# Designing a nanobody against a GIY-YIG nuclease family protein

Our target is a GIY-YIG nuclease family protein: MTDKRLLKQQYLETKTRAGVYMIRNRVTGRVLVAGAGDAQGALNRHRFELRQGSHRNRLLRQDWLSHGETSFTFEVLDMVKPGADTAADITRELADLLVLWRQEIPCHGALDYEPDRSAP

Our starting nanobody, numbered sequentially along its chain: QVKLEESGGGSVQAGGSLRLSCAASGHISSINIMGWFRQVPGKEREGVARITSHNGNTWYADSVRDRFTISQDNAKNTVYLQMNSLKLEDTAIYYCTLVSVVRSPGRHTYSVWGQGTQVTVSS

Here is the predicted structure of the unmutated complex.
């Protein structure tokens, strides 16, 4: 019984890469604030796609081309607490952190790289 | 319902230090962010430092990184901002803030602002 609890804890600790991240253009003030199951991995993928010219976000690509990579910062804002008990707990905490950080960072309207997607 | 009590402001010469405190009272969710914004009269408020309650993660504006340190005492629902190596540009009104999650009806935030405390740095 203790061995199964230890294995579950080890599994959950390997899932603690979940967090909220930000990509910010210092020239335009625009930001992307988002959550991911692997926050650093998501930042790495965004940077790679921008360098390759394959990034799907048109506004982000336009700013990248106009102002260059050095105008951007890539940072993890916050992480899900290590040792969360379940995948559902991790998902819930990530959602809470995301809404908190989107409130704390000016990231709405014209400042948002990912505006409302209800009307593509 | 949540109330913030700020203290610790004042005047200091450039290069000096001050420590701000902010104590929260009332019903406070276990997942919240506390911290400070500051405002120079005639300019927009800017974020200074924040700390998350659940894991103690910190964030700092670039202009204060390495000079300011935010910390918490969760038993007292209190956060502290240690401001070292103060510059003339740090002169502002500092507002304590608290943001929590409310999940009913639907997930959203609830924000509280303190009344502000003056910090003045002189040469």

Every structure here is computed, and every outcome comes from comparing predicted interfaces, not from measurement.

## 1. Position 32

We begin with leucine in place of the binder's Asn32, in CDR1, and the design ranks lower. Asn32 has no consistent partner on the target, yet with leucine the complex cannot be placed reliably. The contacts don't tell us why.

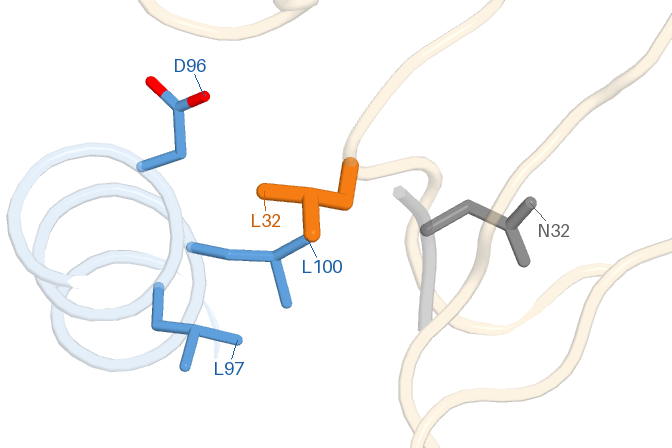
Leucine replacing Asn32 near target Asp96, Leu97 and Leu100, with the old side chain gray, the new orange and the target's residues blue. Only one of the repeated predictions is pictured each time, with dashes for its possible hydrogen bonds; the text goes by what most predictions agree on, which may be fewer bonds.

## 2. Position 103

With tryptophan in place of Arg103, in CDR3, the design underperforms in silico. The arginine forms a salt bridge with Asp96 on the target's helix, while lying against the like-charged Arg92. Tryptophan yields no dependable pose, perhaps because its double ring is hard to accommodate.

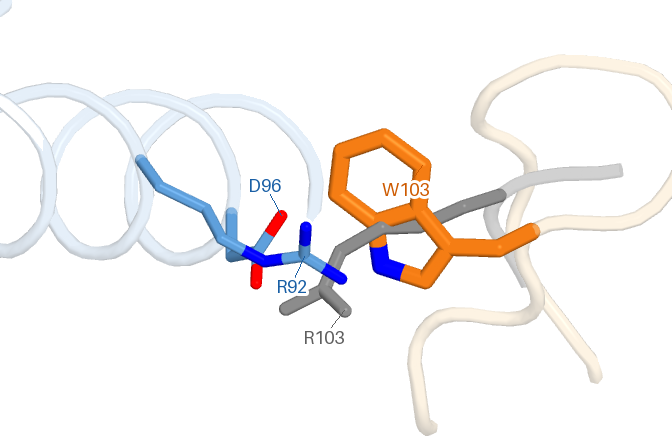
Tryptophan replacing Arg103, with target Arg92 and Asp96.

## 3. Position 103

Now we put tyrosine in place of Arg103. Predicted binding is greatly improved. Tyrosine rests against the target's Asp96 and hydrogen-bonds to it, so it plausibly keeps a polar partner while sparing the repulsion from Arg92. The binder's Ile31 also reaches target Leu97. This becomes our working design.

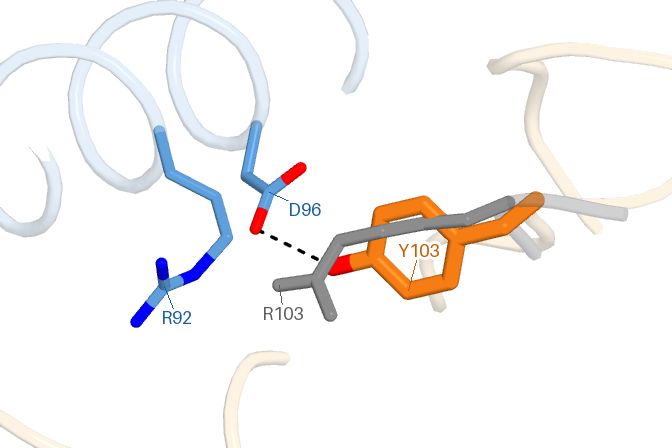
Tyrosine replacing Arg103, with target Arg92 and Asp96.

## 4. Positions 52 and 103

Take leucine in place of Thr52, in CDR2, and glutamate in place of Tyr103. The design ranks far lower. Leucine cannot make threonine's hydrogen bond to the target's Asp78 and only grazes it, while glutamate brings a negative charge beside target Asp96. Either could be costly, and we keep neither.

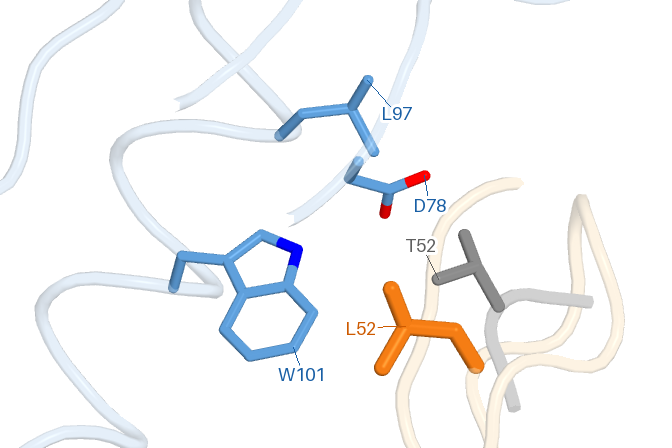
Leucine replacing Thr52, with target Asp78, Leu97 and Trp101.

## 5. Position 55

With leucine in place of Asn55, in CDR2, predicted binding is essentially unchanged. Asparagine hydrogen-bonds to the target's Asp78 and the backbone of Met79; leucine simply leans on Met79. Nonpolar contact may roughly offset the lost bonds. The working design stays as it is.

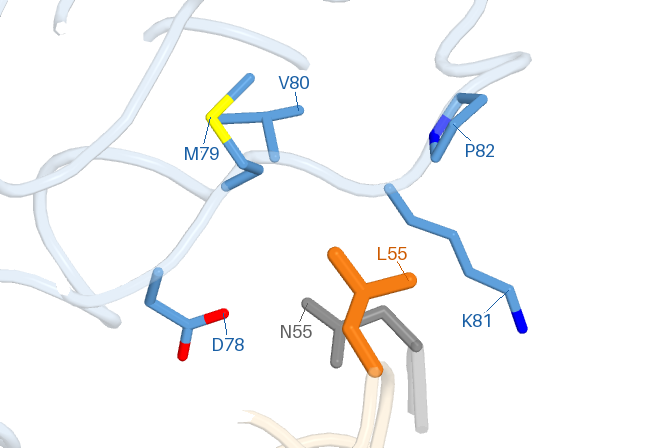
Leucine replacing Asn55, with target Asp78 through Pro82.

## 6. Positions 103 and 109

Histidine in place of Tyr103, together with glutamate in place of Thr109, is predicted to impair binding severely. No reliable pose emerges. Both CDR3 residues had hydrogen bonds to the target's helix, at Asp96 and Gln103 respectively. Thr109 also lay against target Val99 and Leu100, a greasy setting that may suit a charge poorly, but we cannot separate the substitutions.

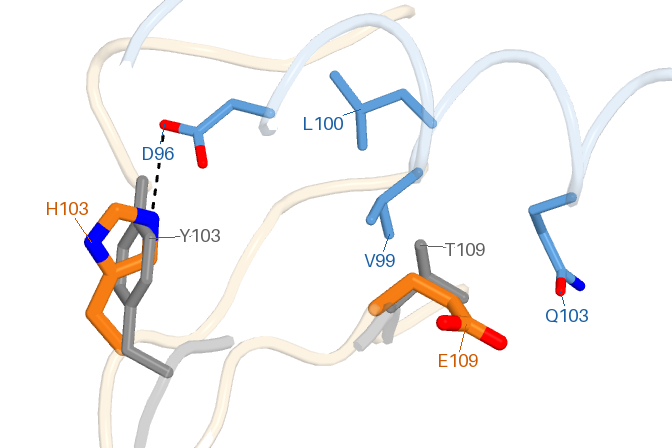
Glutamate replacing Thr109 and histidine replacing Tyr103, with target Asp96, Val99, Leu100 and Gln103.

## 7. Positions 50 and 100

Next come phenylalanine in place of Arg50, in CDR2, and glycine in place of Ser100, in CDR3. This design outperforms the working design in silico.

Phenylalanine gives up a salt bridge and a backbone hydrogen bond to the target's Glu104, but still lies against Glu104 and Trp101, and the binder's Thr52 now meets Trp101 too. An aromatic neighbor may suit that tryptophan. Glycine, like serine, only brushes target Leu100. We carry both forward without knowing their separate shares.

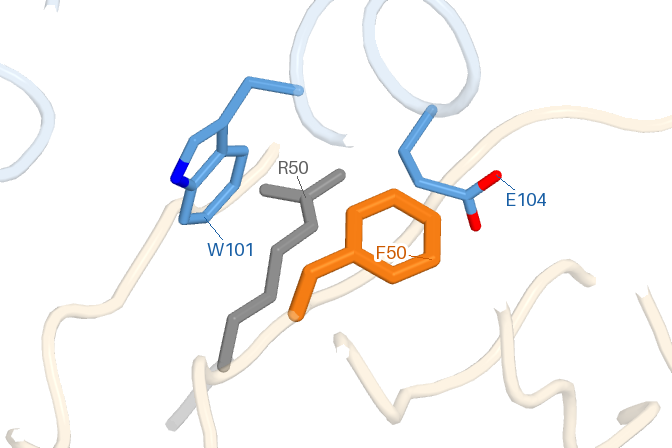
Phenylalanine replacing Arg50, with target Trp101 and Glu104.

## 8. Positions 31 and 97

With serine in place of the binder's Ile31 and asparagine in place of its Thr97, the design ranks much lower and has no trustworthy pose. Ile31, in CDR1, had rested on the target's Glu93, while Thr97, in CDR3, hardly reached Glu104. Losing isoleucine's bulk might matter, though these light contacts explain little.

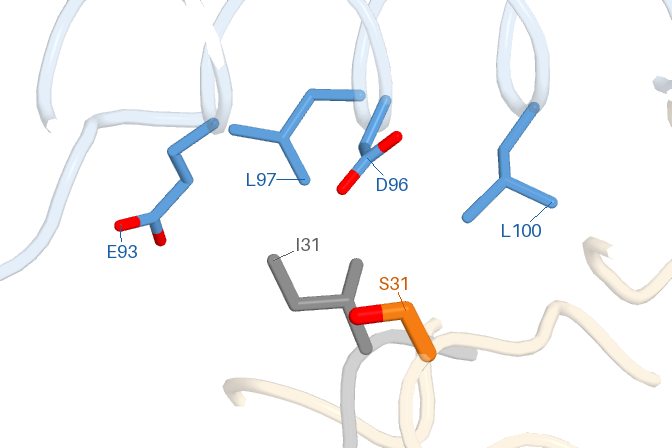
Serine replacing Ile31, with target Glu93, Asp96, Leu97 and Leu100.

## 9. Positions 52 and 107

Here we try serine in place of Thr52 and asparagine in place of Arg107, in CDR3. Predicted binding is sharply reduced. Serine keeps the hydrogen bond to the target's Asp78 but, lacking a methyl group, loses the packing against Asp78 and Trp101. Asparagine loses arginine's salt bridge to target Asp96 and its hydrogen bond to the Ala95 backbone. Both losses could contribute.

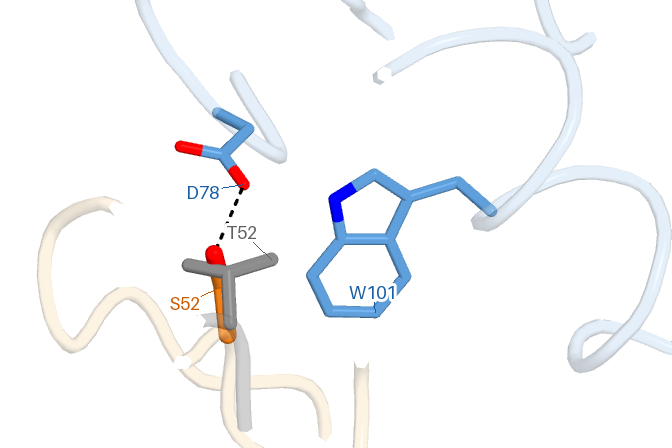
Serine replacing Thr52, with target Asp78 and Trp101.

## 10. Positions 57 and 99

Leucine in place of Asn57, in CDR2, with threonine in place of Val99, in CDR3, underperforms by a wide margin in silico. Leucine gains contact with the target's Met79 but forfeits a hydrogen bond to the Leu77 backbone. Threonine gains one to target Glu104, yet brings a hydroxyl beside Leu100. Perhaps each has the less suitable polarity for its spot.

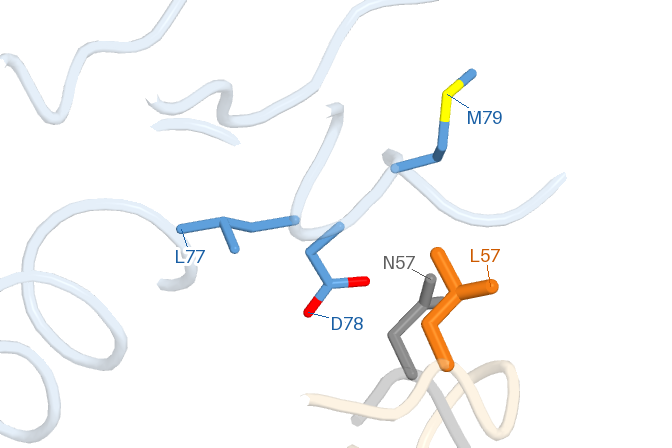
Leucine replacing Asn57, with target Leu77, Asp78 and Met79.

## 11. Positions 52 and 109

We put leucine in place of Thr52 and isoleucine in place of Thr109. The design is predicted to bind far more weakly, and its pose is uncertain. These substitutions remove the hydroxyls that bond to the target's Asp78 and Gln103, suggesting that at least one site needs more than nonpolar bulk.

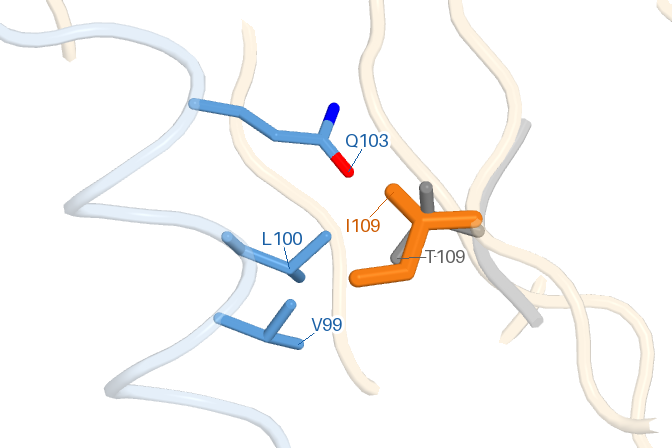
Isoleucine replacing Thr109, with target Val99, Leu100 and Gln103, the variant overlaid on the earlier design's pose.

## 12. Positions 31 and 55

Now consider leucine in place of both Ile31 and Asn55. The design is predicted to bind more tightly. Position 31 moves from the target's charged Glu93 to Leu97 and Leu100, natural partners for a leucine. Leu55 trades hydrogen bonds for packing along target Met79, Lys81 and Pro82.

Leu55 alone was neutral earlier, which hints at a role for Leu31, but the background has changed since. Both join the working design.

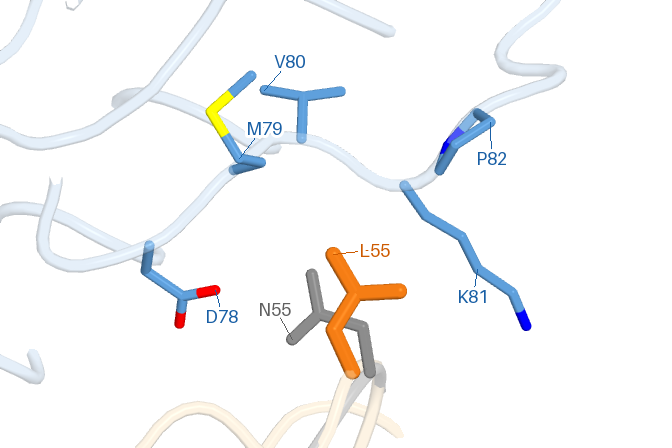
Leucine replacing Asn55, with target Asp78 through Pro82.

## 13. Positions 100 and 103

With serine in place of Gly100 and arginine in place of Tyr103, restoring the starting residues, the design ranks about the same. Serine again only skims the target's Leu100, and arginine recovers its salt bridge to Asp96, still touching Arg92. So tyrosine's earlier advantage may depend on its surroundings, or serine may compensate. We retain glycine and tyrosine.

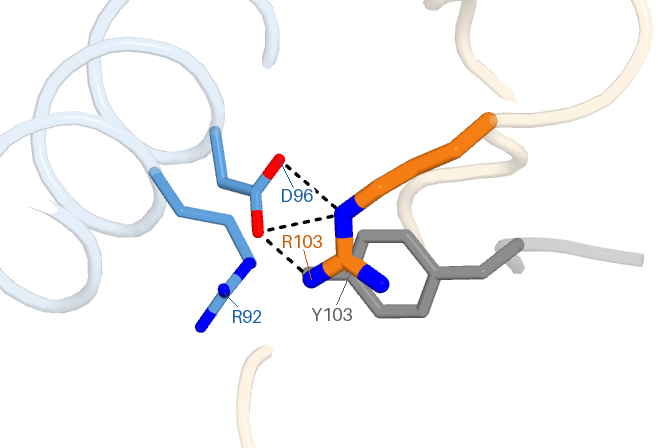
Arginine replacing Tyr103, with target Arg92 and Asp96.

## 14. Position 57

Aspartate in place of Asn57 greatly reduces predicted binding. Asparagine lies against the target's Asp78, whereas aspartate finds no lasting contact. The binder shifts, and its Thr52 loses hold of Asp78 as well. Since the side chains are nearly the same shape, charge repulsion is the likely cause.

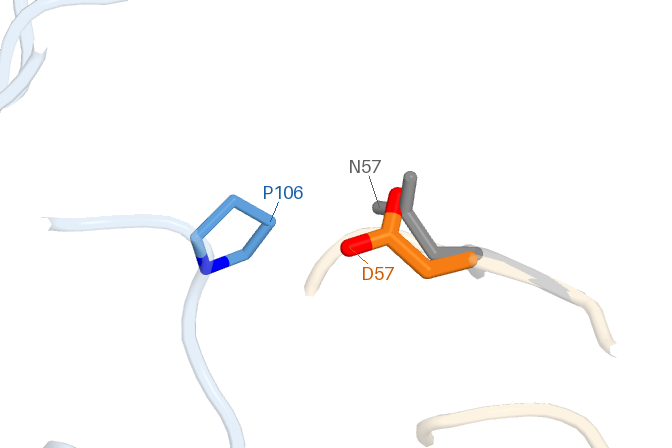
Aspartate replacing Asn57, with target Pro106, the old binder overlaid on the new pose.

## 15. Position 59

With isoleucine in place of Trp59, in CDR2, the design ranks far lower. Tryptophan spans the target's Met22, Leu77, Trp101, Ile105 and Pro106. Isoleucine reaches only Leu77 and Trp101, so it seems too small to cover this hydrophobic patch.

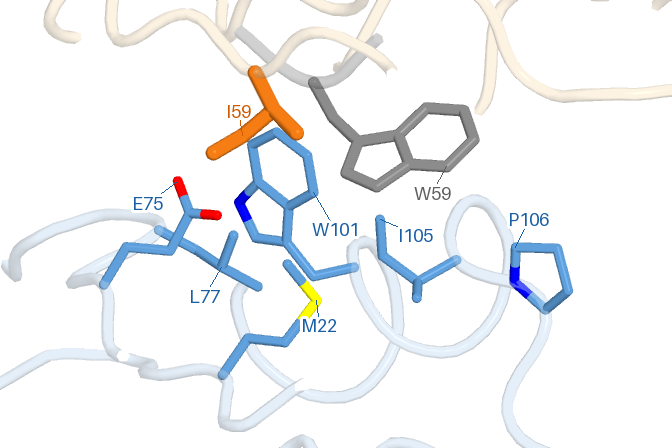
Isoleucine replacing Trp59, with target Met22, Glu75, Leu77, Trp101, Ile105 and Pro106.

## 16. Position 32

Glutamine in place of Asn32 is predicted to impair binding substantially. Both residues scarcely touch the target's Leu100, but the pose moves, and the binder's Leu55, Arg107 and Thr109 lose contacts. Leucine also fared poorly here, so asparagine may help shape CDR1, though the contacts cannot establish that.

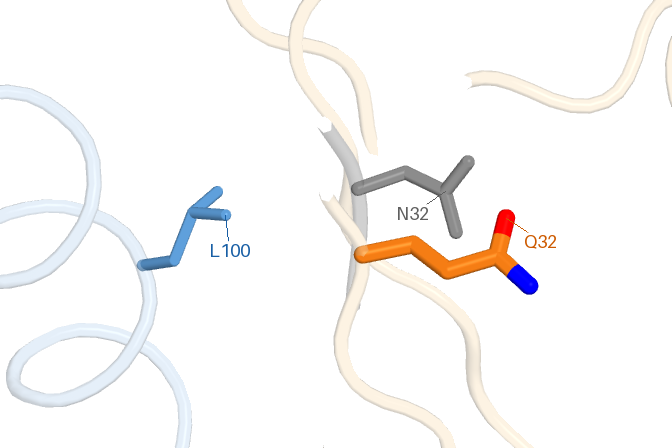
Glutamine replacing Asn32, with target Leu100.

## What the predictions favor

Design 12 is our best, ranking far above the start with a confidently modelled interface. It carries the substitutions Leu31, Phe50, Leu55, Gly100 and Tyr103.

Its sequence: QVKLEESGGGSVQAGGSLRLSCAASGHISSLNIMGWFRQVPGKEREGVAFITSHLGNTWYADSVRDRFTISQDNAKNTVYLQMNSLKLEDTAIYYCTLVGVVYSPGRHTYSVWGQGTQVTVSS

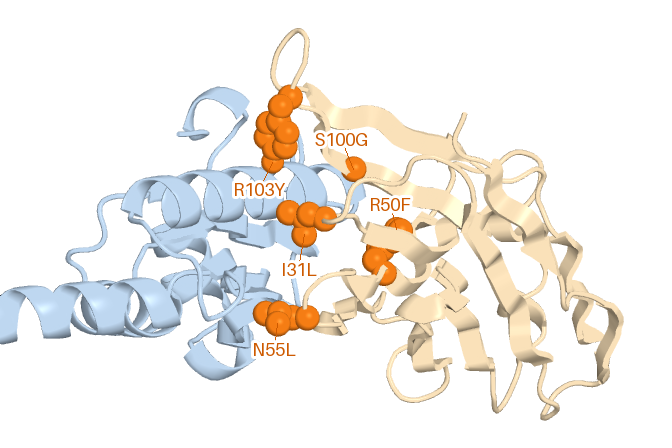
The final complex, with the target pale blue, the binder pale orange and the side chains that differ from the start as orange spheres.

The predictions favor hydrophobic cover for the target's helix and the strands beside it. On the binder, that means a large aromatic at 59, as the isolated substitution of Trp59 suggests. With less certainty, it also means Phe50 against target Trp101, Leu31 against Leu97 and Leu100, and valine at 99. Leucine at 55 fits along the target's Met79 to Pro82.

Around that cover, the favored designs keep polar partners: binder Thr52 for target Asp78, Thr109 for Gln103, and Arg107 for Asp96, although each was changed only in combination. Position 103 also serves Asp96, through tyrosine or, in some contexts, arginine.

The predictions argue against negative charge beside the target's Asp78 and probably Asp96, against tryptophan at binder position 103, and against shrinking Trp59. They also favor leaving the binder's Asn32 alone, however little of the target it touches.